Student: The target is UPF0201 protein CSUB_C1074 from Caldiarchaeum subterraneum.

Target sequence: MNLSATVTAPVNFTEDEEKVAKALLNIFPKAVLIQKGDGKVVAHVEGTAGFEKLRMIIRSRRIRNTVRALLNKGLRDNTVTFYLNKQAASVGKVSFFEEGEVMALGPITVVVETDEPKKFIEWLTE

Starting binder: NEEIEDIEELIEILEDSIRNLRRGLRKPDYSKEEKKEVRQLIRAFREEIRHLERKLEKAKEAAN

In silico complex, binder last:
Amino acid sequence: MNLSATVTAPVNFTEDEEKVAKALLNIFPKAVLIQKGDGKVVAHVEGTAGFEKLRMIIRSRRIRNTVRALLNKGLRDNTVTFYLNKQAASVGKVSFFEEGEVMALGPITVVVETDEPKKFIEWLTE
Amino acid sequence: NEEIEDIEELIEILEDSIRNLRRGLRKPDYSKEEKKEVRQLIRAFREEIRHLERKLEKAKEAAN
Repeated sequence: MNLSATVTAPVNFTEDEEKVAKALLNIFPKAVLIQKGDGKVVAHVEGTAGFEKLRMIIRSRRIRNTVRALLNKGLRDNTVTFYLNKQAASVGKVSFFEEGEVMALGPITVVVETDEPKKFIEWLTE
Repeated sequence: NEEIEDIEELIEILEDSIRNLRRGLRKPDYSKEEKKEVRQLIRAFREEIRHLERKLEKAKEAAN
């Protein structure tokens, strides 16, 4: 499957830009930083290799069914969108934002573009 | 229970975030507008923690 993603995190004036970038890379260690500035960090993720750490964390925490449901809710056309807690990511942990949750400093926003979105969701949560 | 432990740890991380924001209000030279925004952030973090505390209570009930 063709698979790429844009991973974006806001940088509030109370935050350190490099620490926000590190939080992103803690979850997506193969991501390529393409922007730091204008109040955000943006990175590119290419292929399933770029999601292997996230897949491992989902599997090890036995949250596969919960994450699968959340990813399906974020599916629109060939795009899967989901949101990670930036504070959790800063210590290498994964916590998904669910509907109705407060996002004080904003989330890590992951926008996945793929020609096989249901196959991606199944693979990520297998 | 891994879910309970995960929620408890996240609450602790967010409480530390609030402490850091409060410390910032006492020391650095934030503008009036920035201080107002920091207080709004602290309030938003408290809301986030209250939501997690409800999830934690639900998780503890399910474990019994």

Tutor: Every structure and change in binding here is computed, and none is measured.

Student: What do D6Y, E9Y and L41A do to the starting binder?

Tutor: Binder D6 and E9 form salt bridges with target R61 and K93, while L41 rests against target L105. Predicted binding is far weaker, with no reliable placement of the binder. Losing both charge pairs while shrinking a hydrophobic contact may be too much.

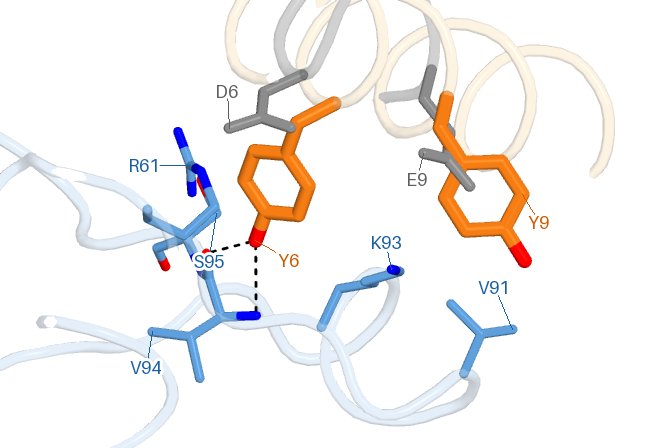
D6Y and E9Y near target R61 and K93, with old side chains gray, new ones orange and target residues blue. Each close-up shows one of several predicted models, with close polar atoms joined by dashes; the text follows the consensus of the predictions, so the two can differ.

Student: What about I13E, Y30H and L41F?

Tutor: Binder I13 lies against target Q87 and V91, Y30 against target F13, and L41 against L105. This design comes out far behind in the prediction, and its position is uncertain. A charge beside nonpolar V91 is one plausible cause.

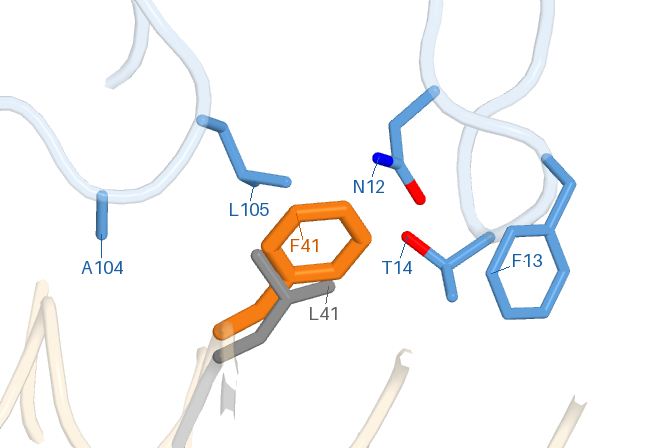
L41F overlaid on the earlier pose, near target F13 and L105.

Student: And L10G, L14I and Y30S?

Tutor: Binder L10 grazes target N85, A88 and S95, L14 meets target Q87, and Y30 meets F13. By the model, binding is much less likely, and no clear arrangement emerges. Glycine may loosen the first helix, while serine lacks a ring to cover F13.

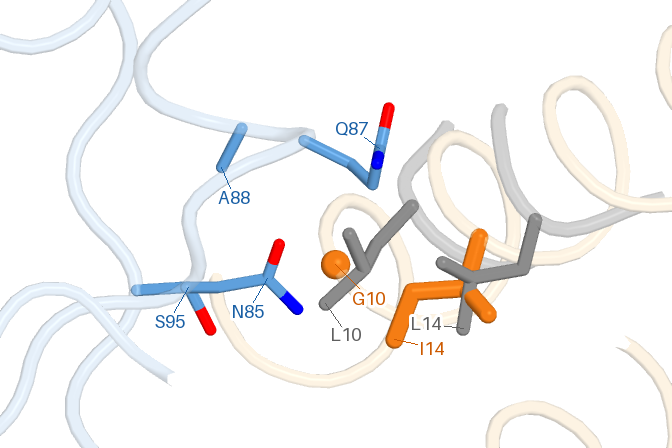
L10G and L14I near target N85, Q87 and A88.

Student: How do S17A, L21F and L41A fare?

Tutor: Binder S17 brushes target Q87, L21 sits against target T14, and L41 against L105. The combination is computed to be unfavorable. A17 has no lasting contact, while F21 and A41 keep the old partners. Alanine presumably covers less of L105, though the contacts single out no cause.

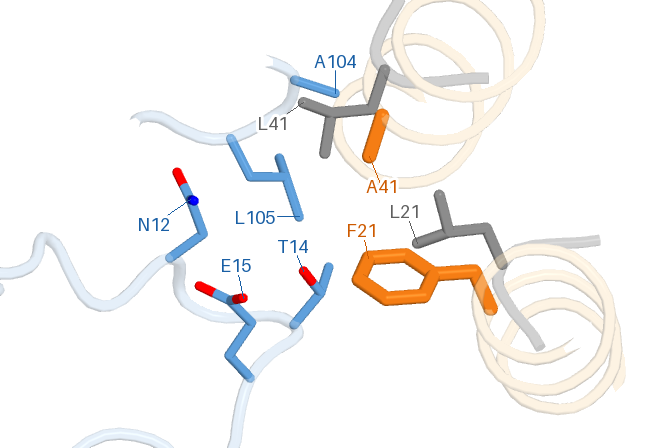
L41A and L21F near target T14 and L105.

Student: Suppose the replacements are D6Q, E9G and E37Q?

Tutor: Binder D6 and E9 pair with target R61 and K93, and E37 leans on target F13. The design is predicted to diminish binding. Q6 hydrogen-bonds to R61 and Q37 still meets F13, but G9 loses K93. The missing charge attraction probably matters.

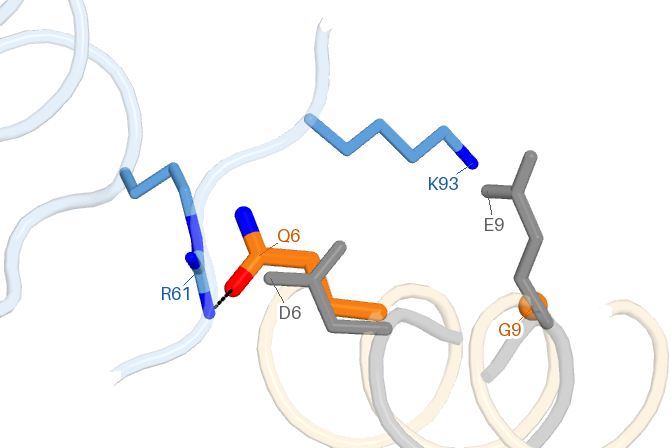
D6Q and E9G near target R61 and K93.

Student: What happens with N20Y, V38T and L41F?

Tutor: Binder N20 has no regular partner, V38 contacts target F13, and L41 contacts L105. This design comes out ahead in the prediction and becomes the baseline. F41 spans target N12, F13, T14 and L105, while Y20 and T38 touch only lightly. Binder E48 also trades its hydrogen bond with target N85 for one with the A104 backbone. The ring plausibly fills space between the target's loops, although its contribution is not isolated. Its success here points to I13E or Y30H in the earlier loss.

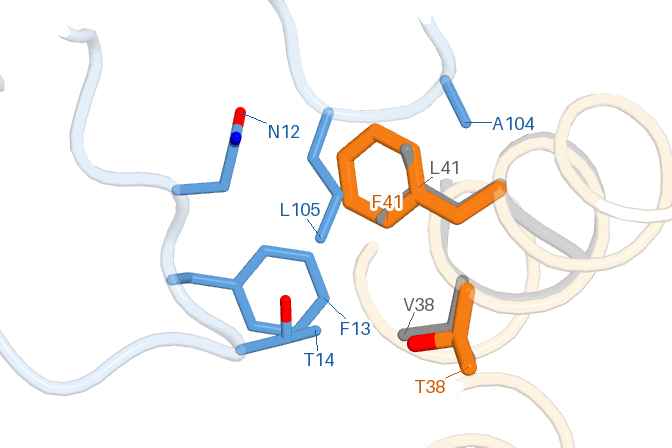
L41F and V38T near target N12, F13, T14 and L105.

Student: From that baseline, what about D6G, T38R and E48D?

Tutor: Binder D6 pairs with target R61, and T38 skims target F13 and T14. E48 lies against target F97 and V102 and bonds to the A104 backbone. Predicted binding is much weaker, without a dependable pose. Glycine forfeits the salt bridge, arginine may crowd the loop, and aspartate may be too short.

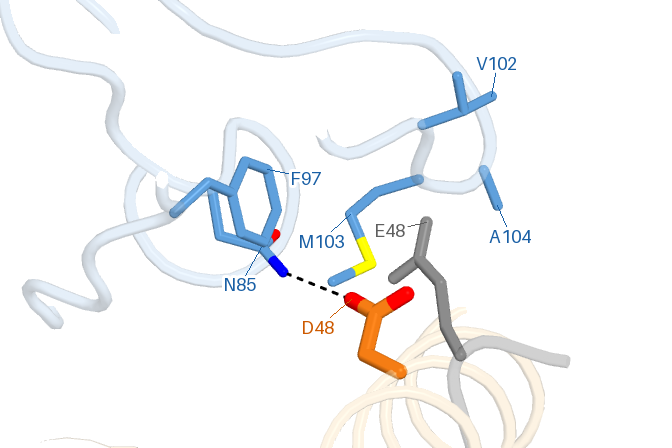
E48D near target F97, V102 and A104.

Student: And E2Q, A44S and E48W?

Tutor: Binder E2 just reaches target S60, R61 and R62, A44 sits on target A104, and E48 contacts F97, V102 and A104. These are computed to be strongly unfavorable, leaving the binder's placement unresolved. Tryptophan could be too bulky, or serine too polar against A104.

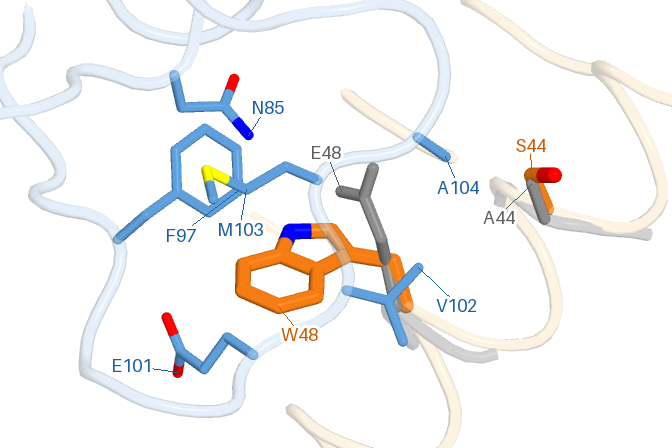
E48W and A44S near target F97, V102 and A104.

Student: What does E48M do alone?

Tutor: Binder E48 holds its charge beside target F97 and V102 while bonding to the A104 backbone. The replacement is predicted to boost binding and joins the baseline. M48 nestles against all three residues. The gain comes despite losing that hydrogen bond and the salt bridge from binder K55 to target E101. This greasy patch seems to prefer a long, flexible, nonpolar side chain.

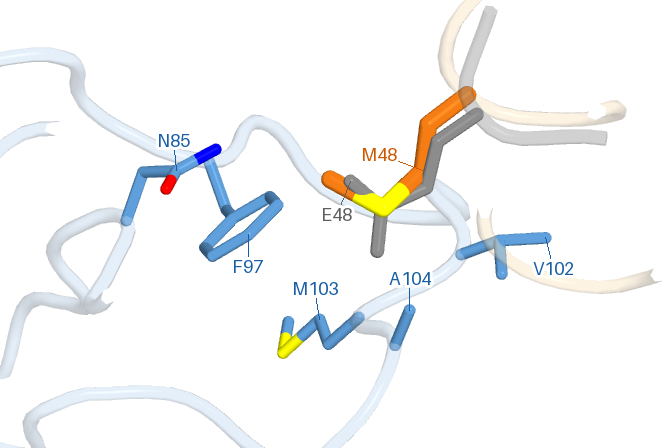
E48M near target F97, V102 and A104.

Student: How about D6T, E9Y and I13T?

Tutor: Binder D6 and E9 bridge to target R61 and K93, and I13 covers target Q87 and V91. The model makes binding far less likely and settles on no trustworthy pose. The first helix gives up both acids and some hydrophobic surface, which probably undermines its hold.

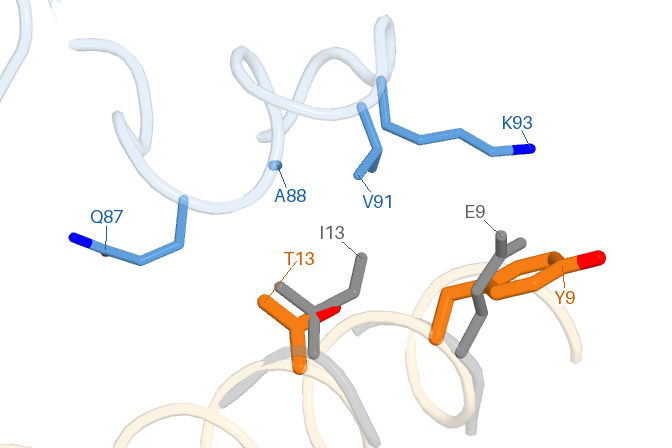
I13T and E9Y overlaid on the earlier pose, near target Q87, V91 and K93.

Student: What of I13T, L14H and F41Y?

Tutor: Binder I13 touches target Q87 and V91, L14 touches Q87, and F41 meets target N12, T14 and L105. The design falls far behind in the prediction, with no convincing docked position. Each replacement adds polarity to a nonpolar side chain, so burying them may be costly.

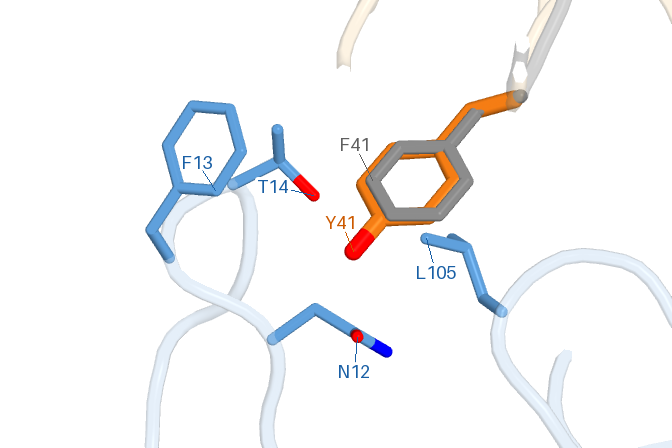
F41Y overlaid on the earlier pose, near target N12, T14 and L105.

Student: And E2P, E9D and A44G?

Tutor: Binder E2 grazes target S60 through R62, E9 pairs with K93, and A44 rests on A104. Predicted binding is about unchanged, so the baseline stays. P2 has no persistent contact, D9 keeps the salt bridge, and G44 lightly touches target V102 and A104. Apparently a shorter acid suffices, and the other contacts are modest.

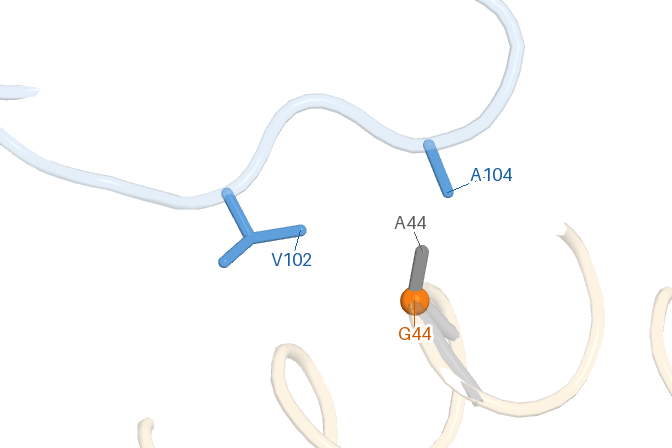
A44G near target V102 and A104.

Student: What comes of L10K, L14A and F45I?

Tutor: Binder L10 brushes target N85, A88 and S95, L14 meets Q87, and F45 spans Q87, A104 and L105. They are predicted to diminish binding sharply. K10 gains salt bridges with target E98 and E101 and a hydrogen bond to the F96 backbone, but A14 loses contact and I45 keeps only A104. Binder I13 leaves V91, M48 leaves F97 and A104, and D6 approaches the like-charged E98. The binder appears to shift, and its new polar contacts seemingly cannot repay the lost packing.

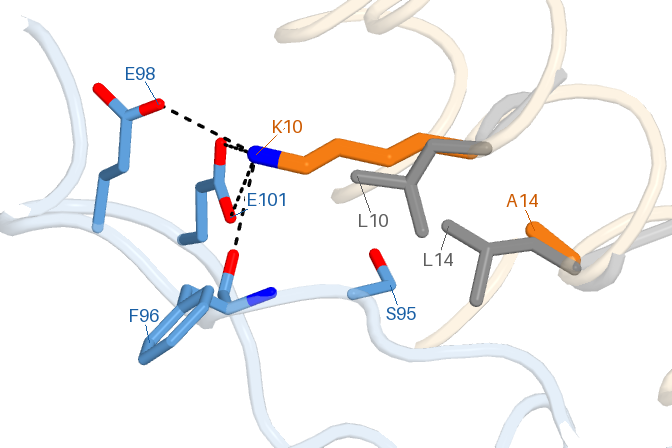
L10K and L14A near target F96, E98 and E101, with the old binder overlaid on the new pose.

Student: What about N64Q?

Tutor: N64 ends the binder and has no stable contact with the target. The design comes out level in the prediction, and the baseline is retained. Q64 also finds no partner, as expected for a similar amide away from the interface.

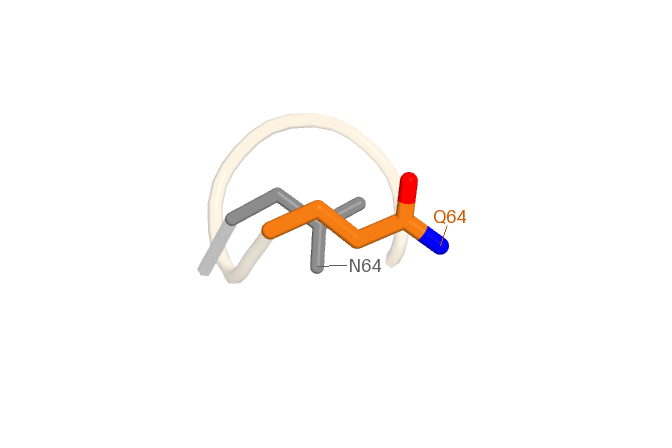
N64Q, with no target residue near enough to draw.

Student: And D6E, E9D and E34D?

Tutor: Binder D6 and E9 pair with target R61 and K93, while E34 lies against target F13. Predicted binding is far weaker, and the pose is unreliable. Every charge is preserved and D9 was tolerated before, so side-chain length at 6 or 34 may matter, though no contacts confirm it.

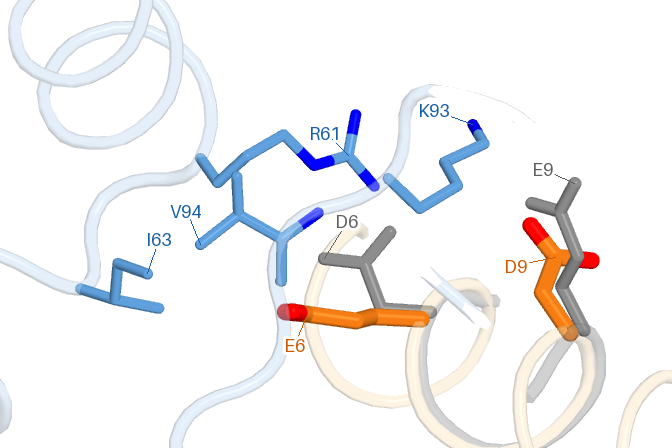
D6E and E9D overlaid on the earlier pose, near target R61 and K93.

Student: How do E9D, P28K and E34Q fare?

Tutor: Binder E9 pairs with target K93, loop residue P28 has no steady partner, and E34 touches target F13. The set is computed to be favorable and becomes the baseline. D9 now packs against K93 as well as bridging to it, K28 stays unengaged, and Q34 keeps F13. A neutral amide may suit that ring better, but no single replacement can take the credit.

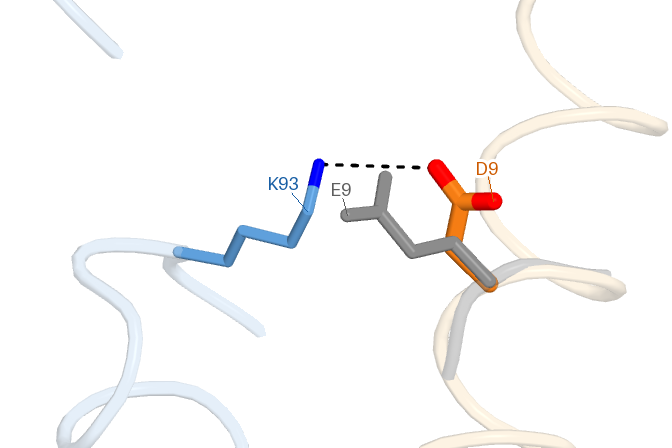
E9D beside target K93.

Student: What does F41R do?

Tutor: Binder F41 fits against target N12, F13, T14 and L105. With arginine, the design is much less likely to bind, by the model. R41 keeps N12 and gains a salt bridge with target E15, but loses the rest. Binder F45 also loses A104, and M48 exchanges V102 and A104 for L105. The nonpolar ring probably seats the whole second helix.

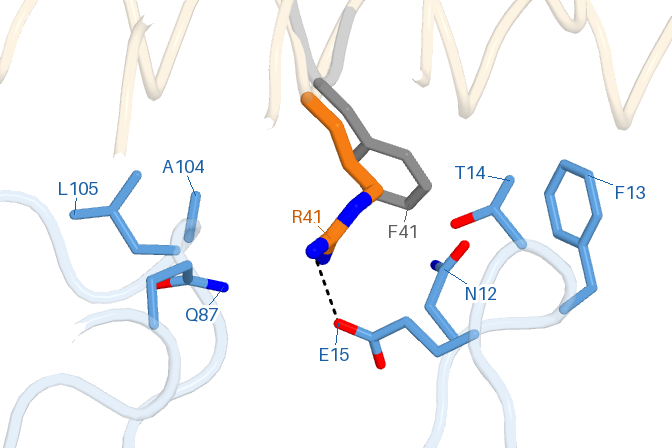
F41R near target N12, F13, E15 and L105.

Student: Which design is best overall?

Tutor: The one carrying E9D, N20Y, P28K, E34Q, V38T, L41F and E48M. It comes out far ahead of the start in the prediction, with a confidently modelled interface.

Final binder: NEEIEDIEDLIEILEDSIRYLRRGLRKKDYSKEQKKETRQFIRAFREMIRHLERKLEKAKEAAN

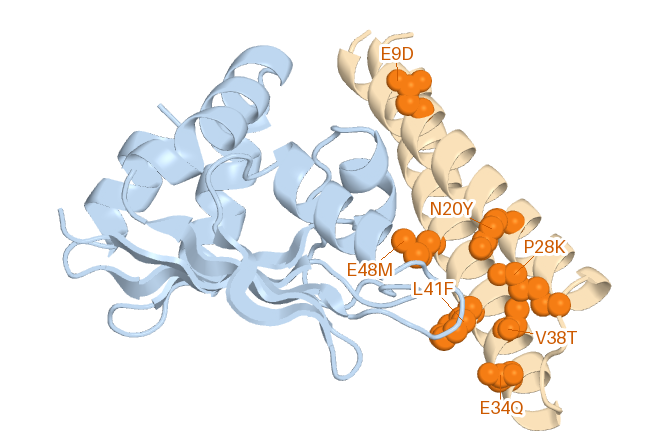
The final complex, with the target pale blue, the binder pale orange and side chains differing from the start as orange spheres.

Student: So what does this target want from a binder?

Tutor: The predictions favor a hydrophobic center. The clearest evidence supports phenylalanine at binder position 41, between target N12 to T14 and L105, and methionine at 48, against target F97, V102 and A104. Results from combined replacements suggest keeping binder I13, L14 and F45 nonpolar around target Q87, a small residue at 44, and Y30 against target F13.

At the edges, they favor aspartate at binder position 6 for target R61 and an acid at 9 for target K93, with glutamine suitable at 34. The binder's ends appear tolerant. The predictions argue against removing those acids, putting charged or polar groups in the center, or trading hydrophobic packing for new salt bridges.